A nanobody against the Vibrio ascorbate-specific PTS EIIA component

Let us begin with a histidine. It sat in a loop of our target, the ascorbate-specific PTS system EIIA component from Vibrio, with hydrophobic side chains to one side and an arginine close by. Every structure here was predicted, and every verdict on binding was computed from those structures rather than measured.

The target sequence: MNNESQVASLFGKRIKYSDVKLSWDDALEQSIAMLQHDGIVNQHYIEAIRSVTDEIGPYYILTDDLAMPHARPDEGVIAGQGGLSLLICHSPVRFDQEHSAVRAFIGLAAGDSEQHVLTISNLMNWLDSDDAMEKLLSVQNQSELERLVESA

The starting nanobody: QVQLQQSGGGLVQAGGSLRLSCAASGRTSSDDRMGWFRQAPGKEREFVGGINGVGGYITYADSVRGRFTISRDDAKATVYLQMNSLKPEDTAVYYCATAGFFYPLQRPSDYHIWGQGTQVTVSS

Computed backbone of the complex, before any changes:
């Protein structure tokens, strides 16, 4: 019963490639909007992310090239919902000069911490496997990105 | 189970330095965030600074920015708090804690496993 990638099921169709240079806020909004369009989060979720970012900086930058925007589940995740989005930017996006440039934005919405541990573990295992990050950053268009995620 | 063992601390003159350590045992994921908090007598625990488990992004409270530095040794599963230019108002019990990946670093309620605490006393 595993004809589909488990990673692909986490993203659904919330996968986007951008060949237009984005501001940080544009990238954040595009990443979270995919979750909102699917009814996974409401309008307060991105507001919560922005509020915490204003207070302590871009806390969701994890490493070079990777950010995982998220907020507390009770600040905008719809009850019983969860999922990921993927935005790959051709041109690196900077919050400012003091933070790493980012090309991969993985929006994250999860209902409670117990469900989320398995989701995060699966995602990180995939990102560490078979040069997944290098492959993600090498795609040149939407079709290549979708194919890569489906084969994961 | 995950346990956090703290070390360091003690008595120091104003202007001096101390280094606190927080060693994790039994950790199952490098993605967990580590935070430092402190609690002066009669006050609530307040955020000092934190580091995420992946990529090492570090955040500091304004009251310690520029004086305190957080670092991590992944081989030893240990996070450090280097405290320089200490002031009497830094006197507190210092705690390290871990949080799940999903929470901002700033609130004590975001953290689920806590170290035992270590006393830092800064004399004038």
């Amino acid at each position: 019963m595993n004809n589909e990638s488990q990673v692909a099921s986490l993203f659904g169709k919330r996968i986007k490639y951008s060949d237009v240079k984005l501001s940080w806020d544009d990238a954040l909004e595009q990443s979270i909007a995919m979750l909102q369009h699917d009814g996974i989060v409401n309008q307060h979720y991105i507001e919560a992310i922005r509020s915490v970012t204003d207070e302590i900086g871009p806390y969701y930058i994890l490493t070079d090239d990777l950010a995982m925007p998220h907020a507390r589940p009770d600040e905008g995740v719809i009850a019983g919902q969860g999922g990921l989005s993927l935005l790959i930017c051709h041109s690196p996006v900077r919050f400012d000069q003091e933070h790493s440039a980012v090309r991969a934005f993985i929006g994250l919405a999860a209902g409670d911490s117990e469900q989320h541990v398995l989701t995060i573990s699966n995602l990180m295992n995939w990102l560490d496997s078979d040069d997944a990050m290098e492959k993600l950053l090498s795609v040149q268009n939407q079709s290549e990105l979708e194919r890569l995620v489906e084969s994961a | 189970q995950v346990q956090l063992q703290q070390s360091g601390g003690g008595l120091v003159q104003a202007g001096g330095s101390l280094r606190l350590s927080c060693a994790a045992s039994g950790r199952t994921s490098s993605d967990d965030r580590m935070g430092w908090f402190r609690q002066a007598p009669g006050k609530e625990r307040e955020f000092v600074g934190g580091i995420n488990g992946v990529g090492g992004y570090i955040t500091y409270a304004d009251s310690v920015r520029g004086r305190f530095t957080i670092s991590r040794d992944d081989a030893k599963a240990t996070v450090y708090l280097q405290m320089n230019s200490l002031k009497p108002e830094d006197t507190a019990v210092y705690y390290c804690a871990t949080a799940g990946f999903f929470y901002p670093l700033q609130r004590p309620s975001d953290y689920h496993i806590w170290g035992q605490g270590t006393q830092v006393t800064v004399s004038s």

Numbering runs sequentially along each chain, with no antibody scheme. That histidine was the target's His70, and in the starting model it hydrogen-bonded to the binder's Arg33 in CDR1 and the backbone of Phe101 in CDR3. The binder's CDR2 lay along the target loop carrying Ile61 and Leu62, while CDR3 reached from the target's Ile120 across to Arg72 and Glu55.

1. The first candidate changed Tyr57 to Ser in CDR2 and Asp110 to Glu in CDR3. The tyrosine had rested on the target's Pro58, Tyr59 and His99 and hydrogen-bonded to the Ile56 backbone; the aspartate had formed a salt bridge with the target's Arg72. The pair was a predicted loss for binding, and we kept the starting design. No reliable pose emerged. Glutamate preserved the charge, so the missing ring seemed the likelier cause, though neither substitution was tested alone.

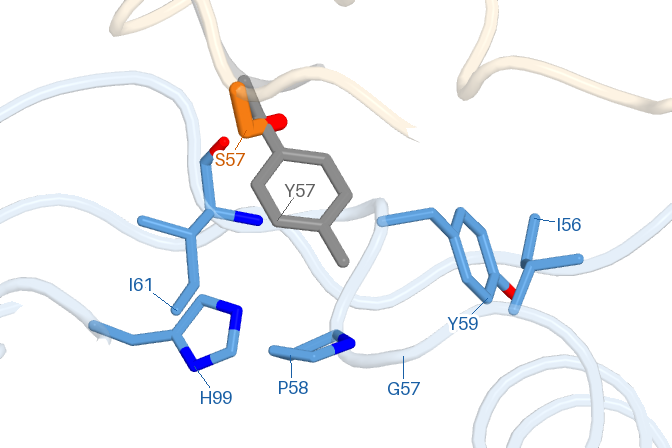
Tyr57 to Ser laid onto the earlier pose, with the old side chain gray, the new one orange, and target residues including Pro58, Tyr59 and His99 blue. The close-ups each come from a single predicted structure, whose polar contacts are dashed; a bond that most other predictions lack is treated as absent in the text.

2. Next came Ser29 to Asp in CDR1 and Phe102 to Leu in CDR3. The serine had no steady partner, while the phenylalanine lay against the target's Leu108, His116 and Ile120. With both, engagement with the target was predicted to be enhanced, and this became the running best. Asp29 made no lasting contact, and Leu102 retained only Ile120. Elsewhere, the binder's Tyr57 gained the target's Ile61 and its Gln106 hydrogen-bonded to Arg72, while its Thr59 left Ile56. The binder may simply have settled differently.

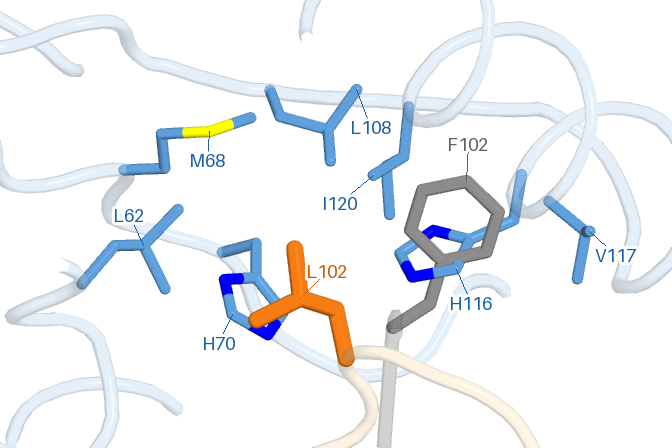
Phe102 to Leu, near the target's Leu108, His116 and Ile120.

3. We then saw Tyr57 to Val with Tyr103 to Asn. Tyr57 had touched the target's Pro58, Tyr59, Ile61 and His99; Tyr103, in CDR3, had covered Pro73, Ser113 and His116, with a hydrogen bond to the serine. The modelled affinity came out behind the running best, which stayed. This variant could not be placed with confidence, perhaps because two broad rings had given way to much smaller side chains.

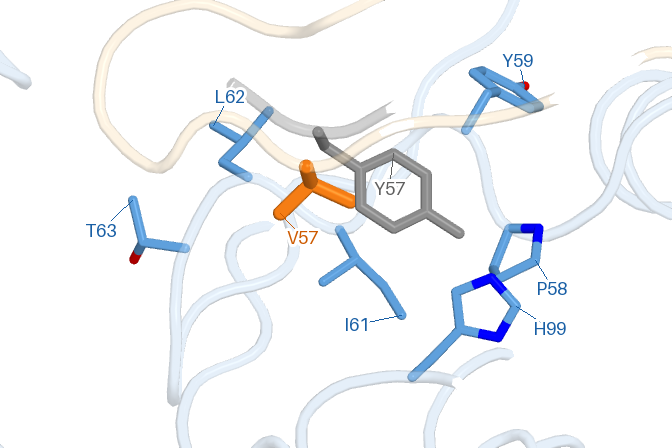
Tyr57 to Val, near the target's Pro58, Tyr59, Ile61 and His99.

4. This candidate changed only Ala99 to Val, at a CDR3 position with no steady target contact. Binding-wise, the variant was predicted to be improved, and we carried it forward. The valine stayed clear of the target too. However, the binder's Phe101 regained its backbone hydrogen bond to His70, Leu102 reached Leu108 and Thr59 returned to Ile56, although Gln106 lost its bond to Arg72. The branched side chain may have helped shape the loop from within.

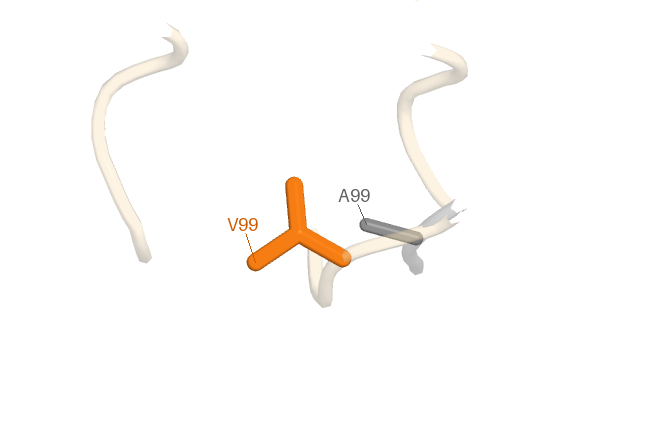
Ala99 to Val, with no target residue close enough to be drawn.

5. Here Tyr57 to Thr came with Leu102 to Val and Tyr103 to Lys. On the target, Tyr57 had contacted Ile61, Leu62 and His99, and Leu102 had contacted Pro73, Leu108, Ala110 and Ile120. Tyr103 had lain on Arg72 and Pro73 and hydrogen-bonded to Asp112. The target was expected to find this a much looser partner, so we set it aside. There was no trustworthy pose; stripping packing surface from both loops probably cost too much.

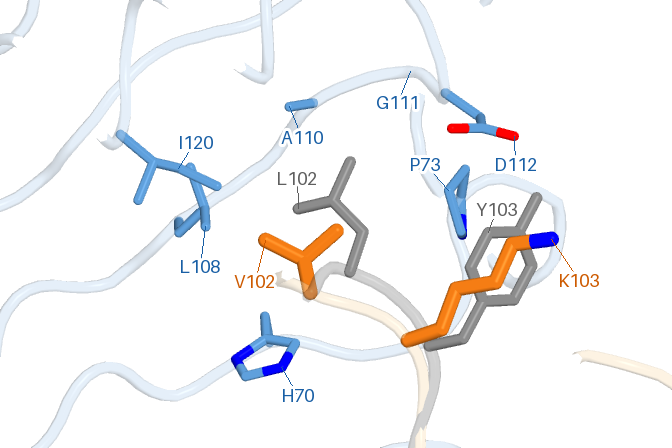
Leu102 to Val and Tyr103 to Lys laid onto the earlier pose, near the target's Pro73, Leu108 and Asp112.

6. Three CDR3 substitutions followed: Tyr103 to Arg, Arg107 to Leu and Tyr111 to Asp. Tyr103 had the partners just described, and Tyr111 had no steady ones. Arg107 had formed a salt bridge with the target's Glu75 but sat near the like-charged Arg72. Together they were a large predicted gain for binding, giving a new running best. Leu107 settled against the target's Glu55 and Ile56, Arg103 lay on Arg72 despite their shared charge, and Asp111 grazed Arg72. In CDR2, Val54 gained the target's Leu62 and Ile120, and Tyr57 made a backbone-to-backbone hydrogen bond with Leu62, while contacts with His99 and Leu108 slipped away. New hydrophobic packing plausibly helped, but no single substitution could claim the credit.

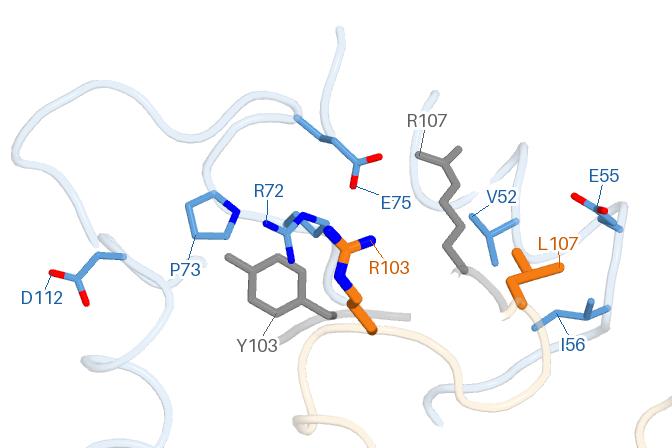
Arg107 to Leu and Tyr103 to Arg, near the target's Glu55, Ile56, Arg72 and Glu75.

7. The next pair was Tyr57 to Asp and Leu102 to Phe. Tyr57 now lay across the target's Ile61, Leu62, Thr63 and Ser100, hydrogen-bonding to the backbones of Leu62 and Ser100. Leu102 touched His70, Pro73, Ser113 and His116. Modelled engagement was severely impaired, and neither was kept. Asp57 held Ile61 and Leu62 but lost Thr63 and Ser100, Phe102 traded His70 for Arg72, and the binder's Phe101 lost both Leu62 and its bond to His70. A short carboxylate probably suited that hydrophobic stretch poorly.

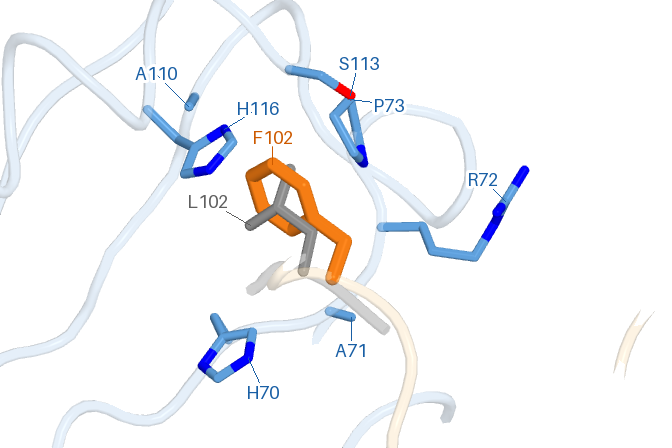
Leu102 to Phe, near the target's His70, Arg72, Pro73 and His116.

8. This candidate combined Asp29 to Leu, Val54 to Ile and Tyr57 to Gln. Asp29 had brushed the target's Val117, Val54 had nestled against Leu62, Ile120 and Met124, and Tyr57 had spanned Ile61 to Thr63 and Ser100. Predicted affinity came out far behind the running best, which stood. Leu29 found no steady partner, Ile54 lost Ile120, Gln57 only skimmed Ile61, and Phe101 left the target's His116. A loosened CDR2 was the likely trouble.

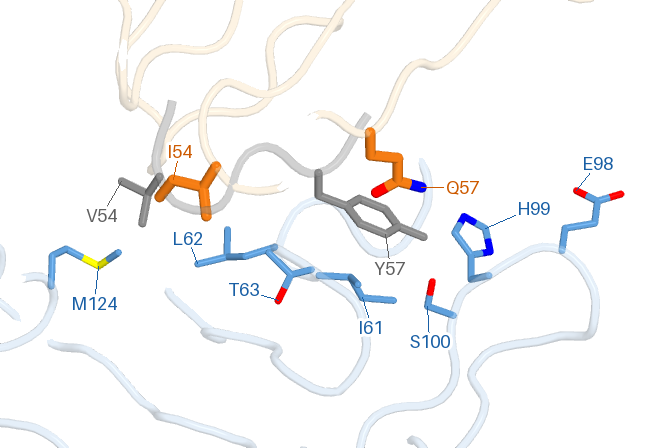
Tyr57 to Gln and Val54 to Ile, near the target's Ile61, Leu62 and Met124.

9. Now consider Arg103 to Lys alone, where the arginine had rested against the target's Arg72. In the prediction, binding was impaired, so arginine stayed. Lysine still touched Arg72, and the contacts did not explain the difference. Flat guanidinium groups can stack despite their charge, which lysine cannot imitate, but that remained a guess.

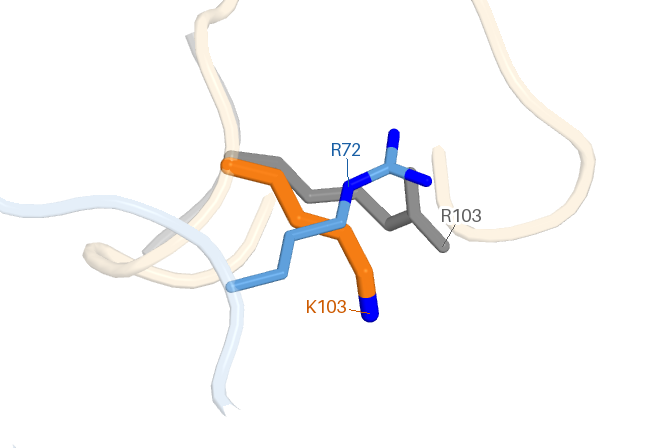
Arg103 to Lys, beside the target's Arg72.

10. Leu102 to Phe returned, this time with Asp110 to Ser. The leucine had touched the target's His70, Pro73, Ser113 and His116, and the aspartate no longer had a steady partner. The target was predicted to find this a tighter partner, and it became the running best. Phe102 covered His70, Arg72, Pro73, Ala110 and His116, Ser110 made no lasting contact, and Phe101 shifted from the target's Leu62 to Leu108. The ring may have filled this site better than it had its original one near Ile120. The contrast with candidate 7 also cast suspicion on Asp57, though Ser110 could have contributed.

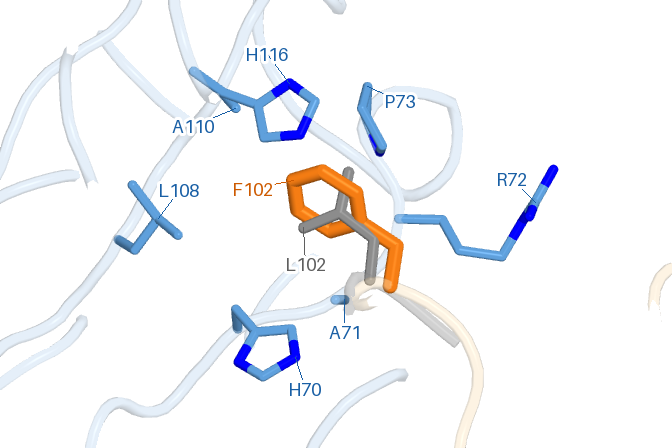
Leu102 to Phe, near the target's His70, Pro73, Ala110 and His116.

11. Then came Leu107 to Tyr, at the position lying against the target's helical Glu55 and Ile56. This was a large predicted loss for binding, and leucine was retained. No dependable pose was found. Since both leucine and the flexible arginine had been accommodated, the rigid ring may have been too bulky here.

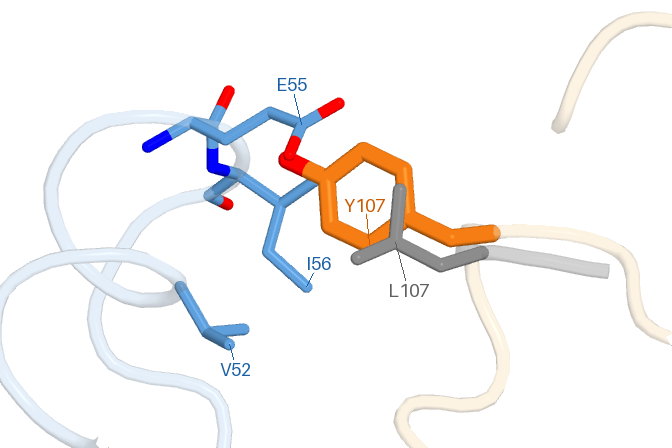
Leu107 to Tyr laid onto the earlier pose, near the target's Val52, Glu55 and Ile56.

12. This candidate carried Gly55 to Leu, Tyr57 to Ser and Asp111 to Thr. Gly55 had grazed the target's Leu62 and Thr63, Tyr57 had gripped that same loop, and Asp111 had brushed Arg72. Engagement was expected to be greatly impaired, and none was adopted. The model gave no convincing placement. Leucine may have crowded the close approach that glycine allowed, just as serine removed the neighbouring ring.

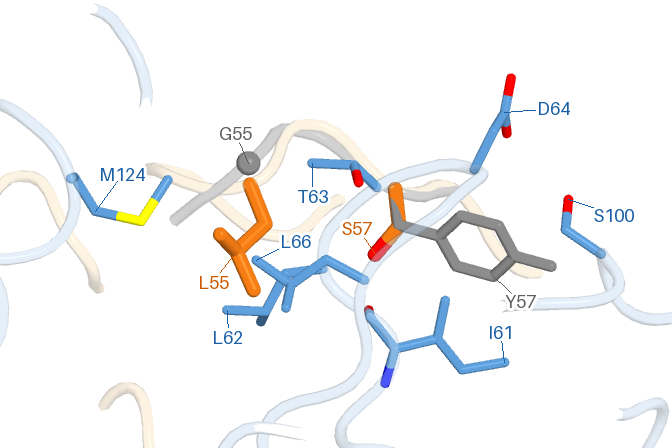
Tyr57 to Ser and Gly55 to Leu laid onto the earlier pose, near the target's Ile61, Leu62 and Thr63.

13. Next were Phe102 to Ala and Arg103 to Tyr. The phenylalanine had covered the target's His70, Arg72, Pro73, Ala110 and His116, with the arginine close to Arg72. Computed affinity came out far behind, leaving the running best in place. Ala102 only skimmed the site, while Tyr103 lay on Arg72. The binder's Arg33 lost its hydrogen bonds to His70 and the Tyr59 backbone, and Val54 left Leu62 as Phe101 moved onto it. Emptying position 102 may have unsettled the wider interface.

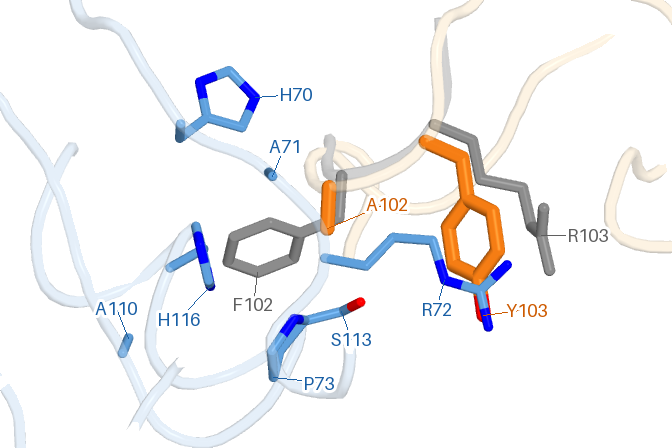
Phe102 to Ala and Arg103 to Tyr, near the target's His70, Arg72, Pro73 and His116.

14. Here we had Arg33 to Gly and Phe101 to Asn. Arg33 had hydrogen-bonded to the target's His70 and Tyr59 backbone, and Phe101 had sat against His70, Leu108 and Ile120. Binding-wise, the variant was predicted to be badly impaired, and we dropped it. Gly33 held nothing, Asn101 hydrogen-bonded to the target's Ser113, and the binder's Asn52 picked up Leu62. These apparently could not replace the polar anchor and hydrophobic packing around His70.

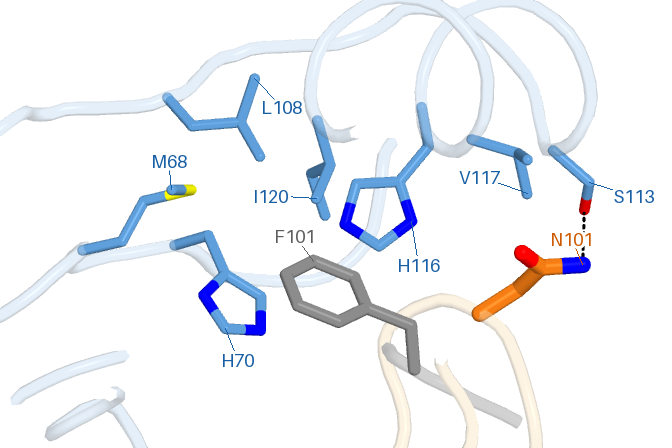
Phe101 to Asn, near the target's His70, Leu108, Ser113 and Ile120.

15. This candidate paired Tyr57 to Gly with Phe102 to Leu. The tyrosine had lain on the target's Ile61, Leu62, Thr63 and Ser100, and the phenylalanine on the patch around His70 and Pro73. The target was predicted to find it a far looser partner, and the running best held. No credible pose appeared. Leucine had served at 102 before, so losing the tyrosine was the stronger suspect.

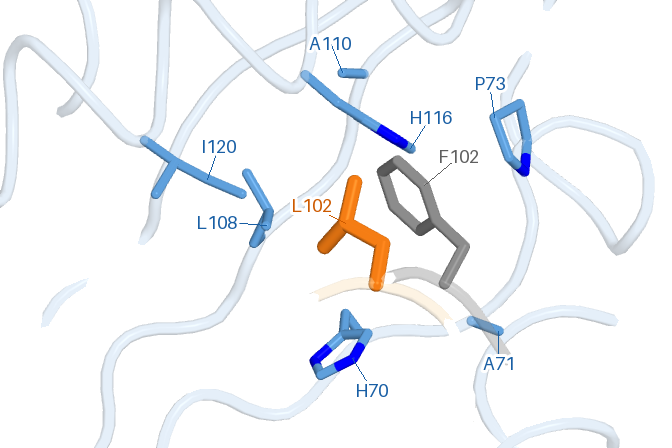
Phe102 to Leu, near the target's His70, Pro73, Ala110 and His116.

The overall best was therefore candidate 10, with a confidently modelled interface and far better predicted binding than the start. It carried Ser29 to Asp, Ala99 to Val, Tyr103 to Arg, Arg107 to Leu, Asp110 to Ser and Tyr111 to Asp, with Phe102 restored.

Its sequence: QVQLQQSGGGLVQAGGSLRLSCAASGRTDSDDRMGWFRQAPGKEREFVGGINGVGGYITYADSVRGRFTISRDDAKATVYLQMNSLKPEDTAVYYCATVGFFRPLQLPSSDHIWGQGTQVTVSS

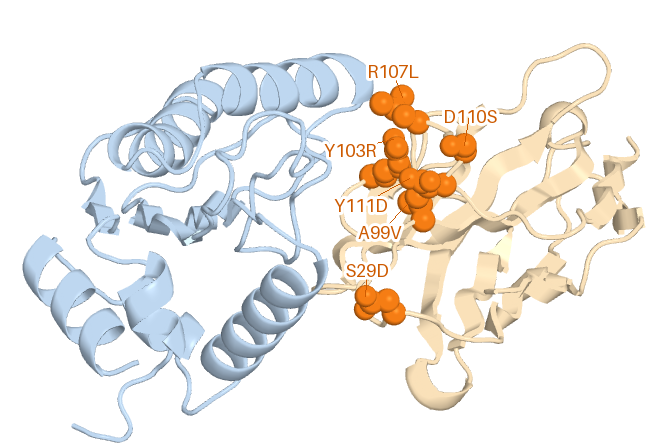
The whole final complex, with the target pale blue, the binder pale orange, and side chains that differ from the start as orange spheres.

So what did this target want? Around its His70, the predictions favored a long hydrogen-bond donor, Arg33, and an aromatic Phe101 reaching Leu108 and Ile120, though these were only tested together. Position 102 suited a sizeable hydrophobe, leucine or phenylalanine depending on context. Along the target's Leu62 loop, they favored a compact Val54, a tiny Gly55 and above all Tyr57: every candidate replacing that tyrosine fared worse, albeit always with other substitutions. The binder's Asn52 added hydrogen bonds to that loop's backbone, and its framework Arg65 paired with the target's Glu98, both untested.

Against the target's Ile56 helix, where the binder's Pro104 and Gln106 also rested, the predictions favored leucine at 107. Beside the target's Arg72 they preferred arginine at 103 and did not require the original salt bridge, and away from the interface they preferred valine to alanine at 99. What they advised against was tyrosine at 107, lysine at 103, and combinations that shrank the rings at 57, 101 or 102 to small or polar side chains.